The target is pantothenate kinase from Bacillaceae.

Target sequence: MLEENHKRSSDYILVSIGTGSSIFHVTAADSERIAGSGIGGGTLMGLGSLIAGNKDFAALTQLASKGNHEHSDLLVKDIYAPNEPPVPGSLTAANFGKAHVNSSATVEDHLAALMQLIGETILSLAWQAAVSKQIRQIIFVGSTLTGNTPLKNVLGSFQETLLYEPLFPQKGAYAGAIGAMLL

Starting binder: EADLLLEAADLSPADLSRFEDISYAIVEDDDDRLFVVFIGHNKKGKRIIAVVEVEGMPRSEVEEELRRL

Here is the predicted structure of the unmutated complex.
């Protein structure tokens, strides 16, 4: 019989979503980058602008919040229909997998699917890191999350199935390191 | 200074005096952005986590300012 042991319940996985994404193991005294991906805010701005013709981050997030990714993404239930799938049918089988054939999908739907792609990719990596370290709590930070309810929702949407605790802490900004030099 | 970092994290000096433990971790992402993660508990055992993005300061200076806390 194998027994799962708790390790360092005070440790966290931290995910920084900048241009790409970086995944850290954070302890009380230290942090270590343990994984990363090129998927992040750069992906959002690049593909988002190609989809919508709009380069404004807030506009892209607002449009995505009005869309339904299921009109652009291929779902597990789409593959198994008319049969019942062995896993939840609402799971994504292929990101953007219906985008080229569903002529009724809107720009908003494709932007929602973009948030789905970004969030699922980042969460999959972060969750694997969390499991490898026996950590449940995953902190998400970075400017890509500012006012980005669609992305936050994706990052938290697997909580019940994958048994992690997503944390989106209040953030501040400090731009005063030169202050000591000015005195 | 470290006091300015705490203010940016929405942590007052009075909040610090109420902590049973508080620690700091510095995180540098792939865009060379620095974050300071404050982790601690209040006297009732409630966990407190705050994150501050630091601009215009190298990691070594952030470390030095945090040591003054």
């Amino acid at each position: 019989m194998l027994e799962e042991n708790h390790k360092r319940s005070s440790d966290y996985i931290l995910v920084s979503i900048g241009t790409g994404s970086s995944i850290f193991h954070v302890t009380a005294a230290d942090s270590e980058r343990i994984a990363g991906s090129g998927i992040g805010g750069g992906t959002l701005m690049g593909l988002g602008s190609l989809i919508a013709g709009n380069k404004d981050f807030a506009a892209l997030t607002q449009l995505a919040s009005k869309g339904n990714h299921e009109h652009s993404d291929l779902l597990v239930k789409d593959i198994y229909a008319p049969n019942e799938p062995p896993v939840p049918g609402s799971l994504t089988a292929a990101n953007f997998g219906k985008a080229h054939v569903n002529s009724s999908a809107t720009v908003e739907d494709h932007l929602a699917a973009l948030m789905q792609l970004i969030g699922e990719t980042i969460l999959s990596l972060a969750w694997q890191a969390a499991v490898s370290k026996q950590i449940r709590q995953i902190i998400f930070v970075g400017s890509t999350l500012t006012g980005n309810t669609p992305l936050k929702n994706v990052l938290g949407s697997f909580q019940e199935t994958l048994l992690y605790e997503p944390l989106f802490p209040q953030k501040g900004a400090y731009a005063g390191a030169i202050g000591a030099m000015l005195l | 200074e470290a006091d300015l970092l705490l203010e940016a994290a929405d942590l007052s000096p009075a909040d610090l005096s109420r902590f049973e433990d508080i620690s700091y971790a510095i995180v540098e992402d792939d865009d060379d952005r620095l974050f300071v993660v404050f982790i601690g508990h209040n006297k009732k055992g409630k966990r407190i986590i705050a994150v501050v993005e630091v601009e215009g300061m190298p990691r070594s200076e952030v470390e030095e300012e945090l040591r003054r806390l």

All structures and changes in binding described here are computed predictions, not measurements.

## Mutant 1

Problem: What follows from changing the binder's leucine 5 to phenylalanine, arginine 33 to lysine, valine 51 to glutamate and valine 54 to alanine?

Solution: Predicted binding is about the same, so the starting design remains the baseline. In a shifted pose, Glu51 adds contacts with target Gln170 and Lys171, while Phe5 and Ala54 leave target Tyr174 and Lys33 loses the hydrogen bond to target Ser143. Gains and losses may cancel.

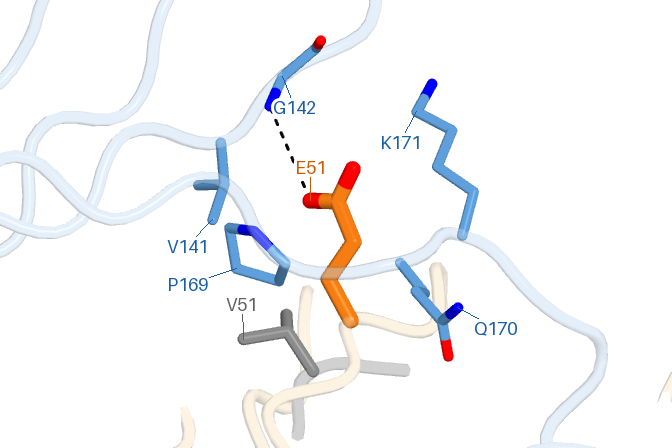
Valine 51 to glutamate near target Val141, Pro169 and Lys171, with the old side chain gray, the new one orange and target residues blue. The close-ups each come from a single predicted structure, whose polar contacts are dashed; the text follows the consensus of the predictions, so the two can differ.

## Mutant 2

Problem: How does the binder fare with isoleucine 26 to asparagine, aspartate 30 to valine, aspartate 31 to histidine and valine 51 to threonine?

Solution: The set is predicted to impair binding and is dropped. No reliable pose emerges, but losing Asp31's hydrogen bonds to target Thr19 could contribute.

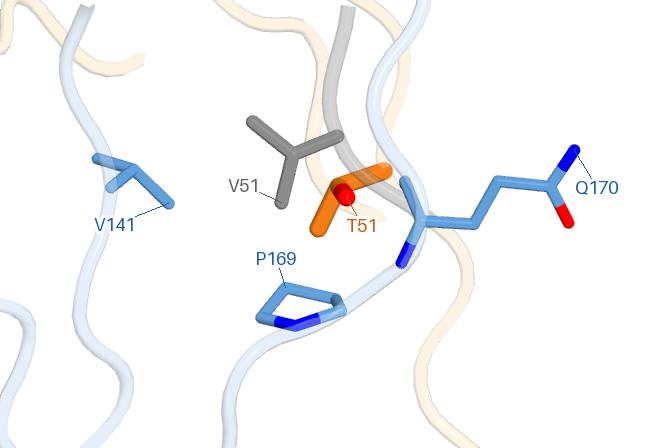
Valine 51 to threonine, overlaid on the baseline pose near target Val141, Pro169 and Gln170.

## Mutant 3

Problem: What do leucine 4 to tryptophan, in the first helix, and glutamate 55 to serine, in a loop, do?

Solution: Predicted binding hardly changes, and the baseline stays. Both positions lose contact with target Tyr174 as the pose moves, suggesting that those contacts are dispensable.

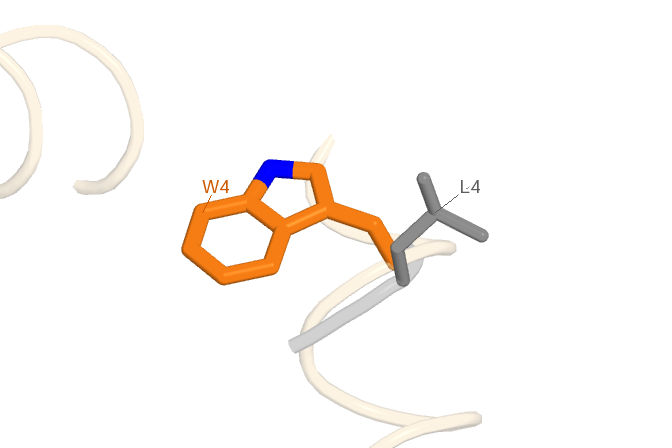
Leucine 4 to tryptophan, with the old binder overlaid on the new pose and no target residue nearby.

## Mutant 4

Problem: What about leucine 4 to alanine, aspartate 29 to asparagine, valine 51 to leucine and methionine 57 to lysine?

Solution: These are predicted to destabilize the complex and are not kept. Previously, Leu4 and Met57 lay against target Tyr174, and Asp29 hydrogen-bonded to target Ser16. The new pose is too uncertain to show which change matters.

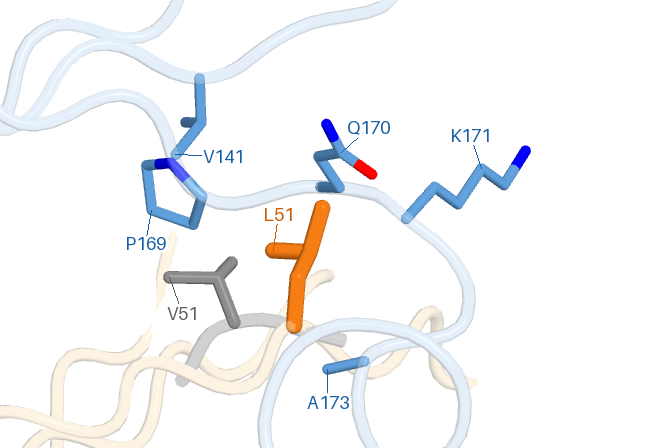
Valine 51 to leucine near target Val141, Pro169 and Ala173.

## Mutant 5

Problem: How do isoleucine 49 to lysine, on the third strand, and glutamate 55 to glutamine affect binding?

Solution: The pair is predicted to diminish binding and is discarded. Ile49 rested against target Tyr12 and Ile139, a largely nonpolar patch that may suit a charge poorly, though no dependable pose confirms this.

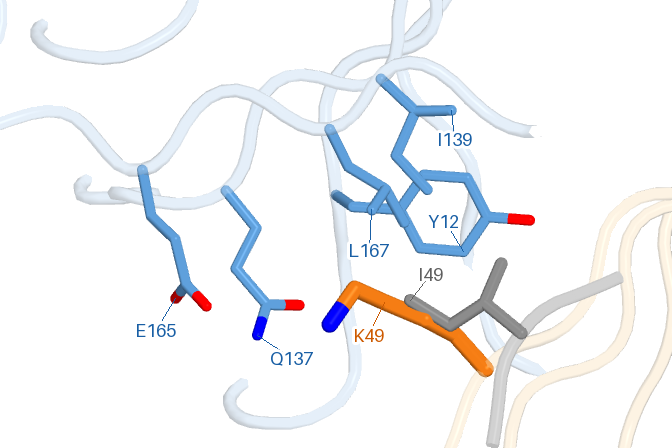
Isoleucine 49 to lysine near target Tyr12, Gln137 and Ile139.

## Mutant 6

Problem: What happens with isoleucine 48 to methionine and alanine 50 to methionine, both on the third strand?

Solution: Together they are predicted to boost binding greatly and become the baseline. Neither position had a lasting contact; now Met50 meets target Met181 and Met48 grazes target Ala177. The binder also resettles, its Tyr24 forming a backbone hydrogen bond with target Ala28. Longer nonpolar side chains may favor this arrangement.

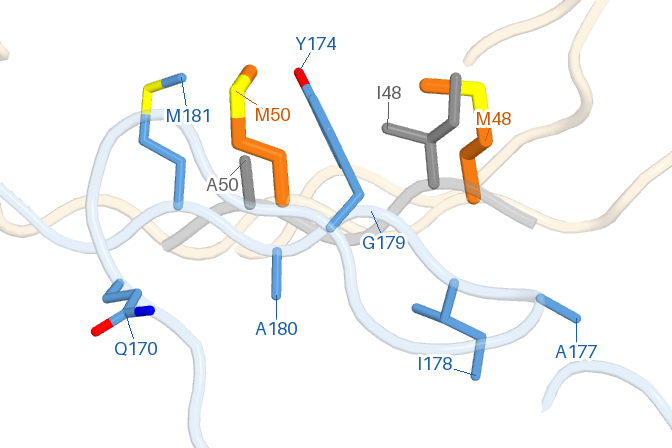
Isoleucine 48 to methionine and alanine 50 to methionine near target Ala177, Ile178 and Met181.

## Mutant 7

Problem: What is the effect of leucine 11 to isoleucine with lysine 46 to methionine?

Solution: The complex is predicted to be about as stable, so neither is adopted. Position 11 stays off the interface, and Met46's new contact with target Ala177 apparently adds little.

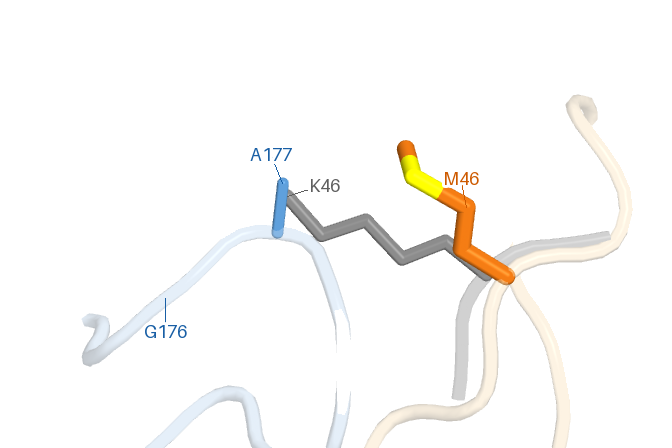
Lysine 46 to methionine near target Gly176 and Ala177.

## Mutant 8

Problem: On the binder's second strand, what do arginine 33 to lysine and valine 37 to serine do?

Solution: They are predicted to improve binding, and both are carried forward. Position 37 trades packing against target Val26 for a hydrogen bond to target Tyr12, while Lys33 only brushes target Ser143, arginine's former hydrogen-bond partner. The serine hydroxyl may help, but the pose also shifts and neither mutation is tested alone.

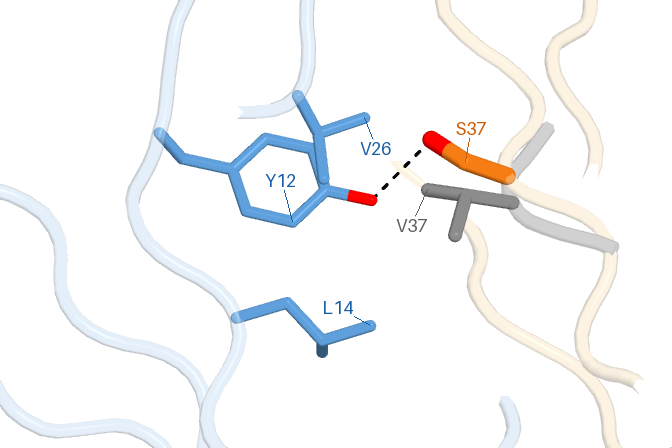
Valine 37 to serine near target Tyr12, Leu14 and Val26.

## Mutant 9

Problem: What results from arginine 18 to glutamine, serine 23 to alanine, lysine 46 to glutamate and valine 51 to isoleucine?

Solution: Predicted binding holds roughly level, and the baseline stands. Gln18 loses arginine's hydrogen bond to target Tyr174, but Ala23 retains target Ala28 and Ile51 retains target Tyr12 and Ile139, perhaps preserving what matters most.

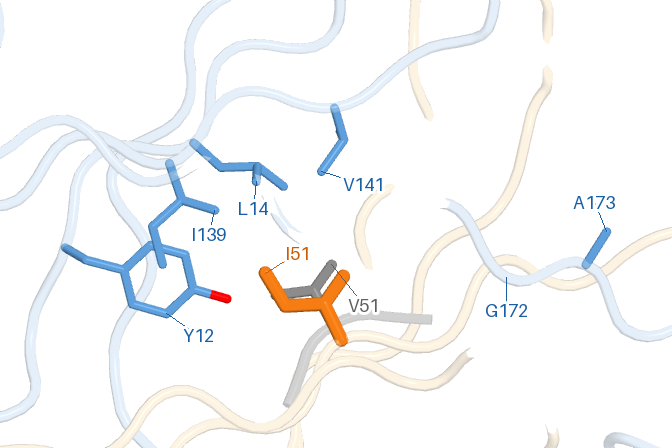
Valine 51 to isoleucine near target Tyr12, Ile139 and Val141.

## Mutant 10

Problem: How does the complex respond to aspartate 15 to glutamate and methionine 48 to isoleucine?

Solution: The pair is predicted to destabilize it severely and is rejected. The pose shifts, and faint contacts with target Tyr174 and Ala177, respectively, disappear. Such small losses do not explain so large an effect.

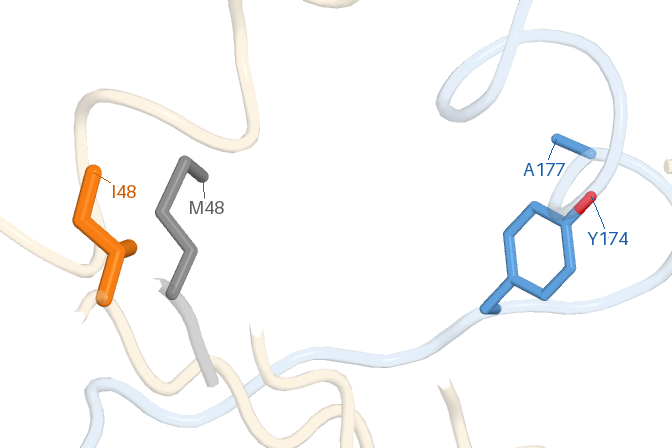
Methionine 48 to isoleucine near target Tyr174 and Ala177.

## Mutant 11

Problem: What comes of glutamate 1 to serine, isoleucine 49 to leucine, valine 51 to isoleucine and proline 58 to serine?

Solution: This set is predicted to stabilize the complex and becomes the baseline. As before, position 49 touches target Tyr12, position 51 touches target Tyr12 and Ile139, and the two loop positions make no lasting contact. A better nonpolar fit in the adjusted pose is possible, but the contacts do not reveal the cause.

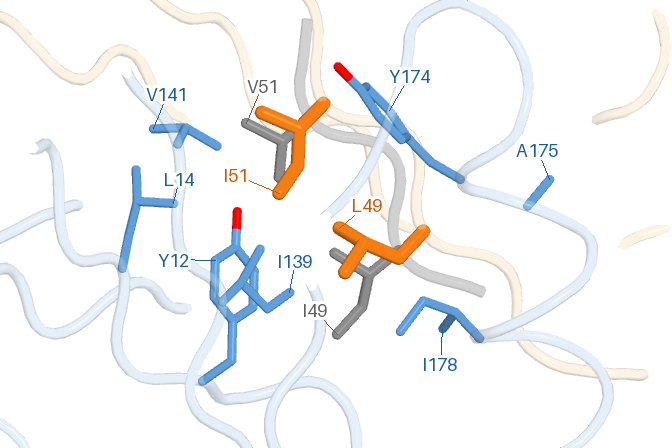
Isoleucine 49 to leucine and valine 51 to isoleucine near target Tyr12, Leu14 and Ile139.

## Mutant 12

Problem: What do alanine 9 to isoleucine and lysine 33 to aspartate do to the binder?

Solution: They are predicted to impair binding and are left behind. Neither position steadily touches the target before or after. Reversing a charge near the binder's acidic loop might be unfavorable, but contacts offer no explanation.

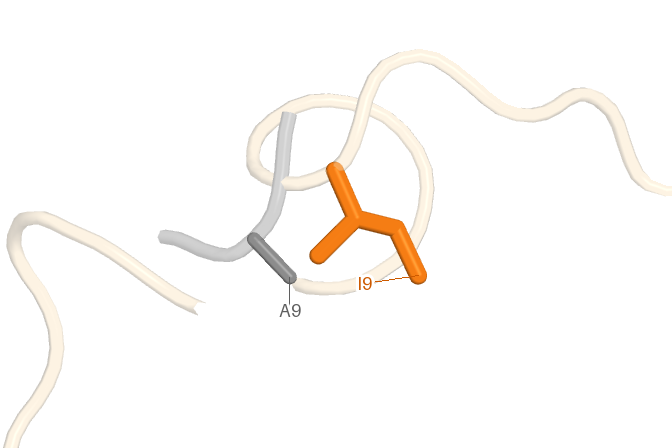
Alanine 9 to isoleucine, with no target residue close enough to draw.

## Mutant 13

Problem: What follows from aspartate 29 to serine and valine 52 to threonine?

Solution: The pair is predicted to diminish binding sharply, so the baseline stays. Asp29 hydrogen-bonded to target Ser16 and packed against it and Phe24; the shorter serine scarcely reaches either. Position 52 has no steady contact either way, making the loss of Asp29 the likelier cause.

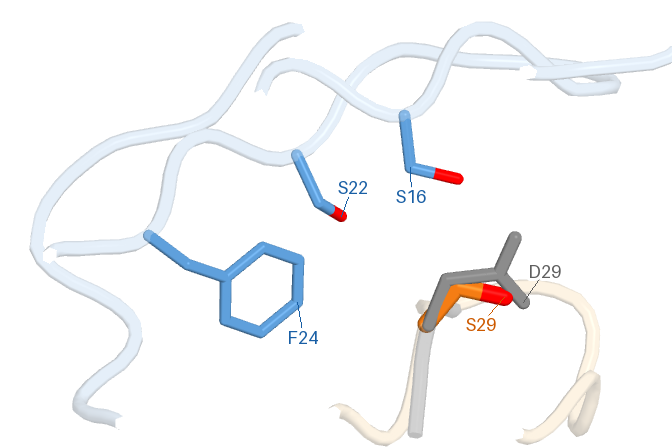
Aspartate 29 to serine near target Ser16, Ser22 and Phe24.

## Mutant 14

Problem: How does the binder fare with serine 1 to glycine and aspartate 32 to glycine?

Solution: Predicted binding is essentially unchanged, and neither is kept. Both positions lack stable target contacts before and after, which probably explains the tolerance.

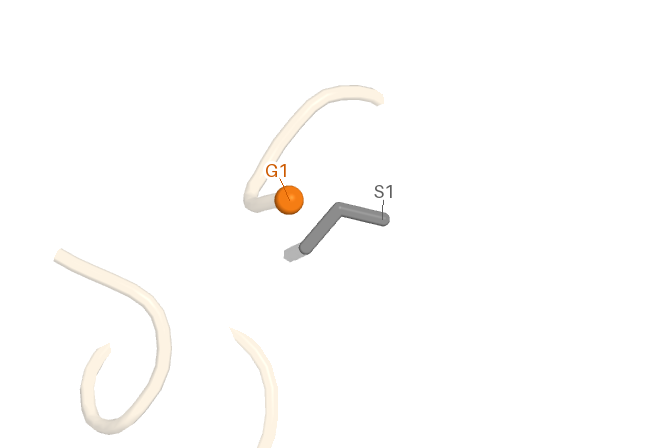
Serine 1 to glycine, with no target residue within range.

## Mutant 15

Problem: What happens with the binder's aspartate 29 to histidine and aspartate 30 to arginine?

Solution: They are predicted to impair binding greatly and are not adopted. Binder Asp29 hydrogen-bonded to target Ser16, and binder Asp30 formed a salt bridge with target Arg33. Arginine would bring like charges together, though without a trustworthy pose this remains an inference.

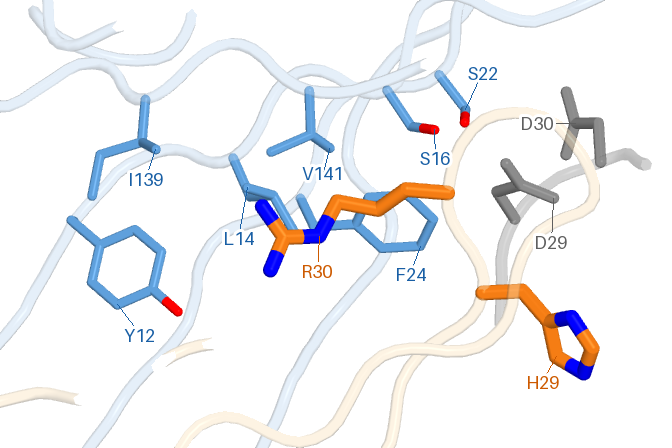
Aspartate 29 to histidine and aspartate 30 to arginine, overlaid on the baseline pose near target Ser16, Ser22 and Phe24.

## What the target favors

Mutant 11 is the best overall, with a confidently modelled interface and much better predicted binding than the start.

Final binder: SADLLLEAADLSPADLSRFEDISYAIVEDDDDKLFVSFIGHNKKGKRMLMIVEVEGMSRSEVEEELRRL

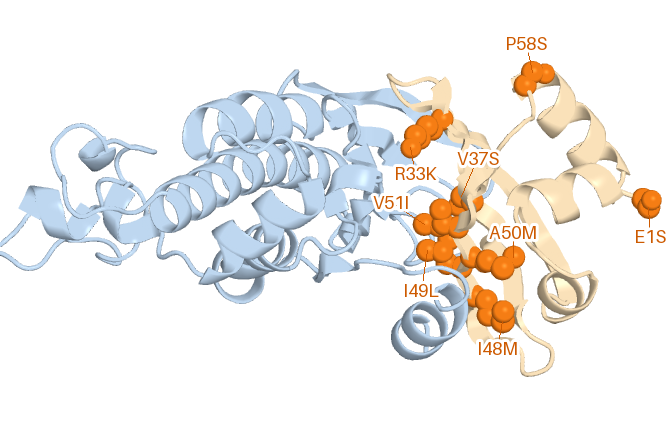
The final complex, with the target pale blue, the binder pale orange and side chains that differ from the start as orange spheres.

The predictions favor an acidic stretch on the binder: Asp29 for target Ser16, Asp30 for target Arg33 and Asp31 for target Thr19. Binder Tyr24 and Ile26 make backbone hydrogen bonds to target Ala28 and Ser31.

They also favor nonpolar binder side chains at 27, 35, 49 and 51, covering target Tyr12, Leu14, Phe24, Ile139 and Val141, alongside a small hydroxyl at 37 for target Tyr12. Methionines at 48 and 50 are worth retaining, although neither holds a steady contact in the final model.

Avoid replacing the three aspartates, placing lysine at 49 or aspartate at 33, or restoring isoleucine at 48. Each accompanies weaker predicted binding, though always alongside other mutations.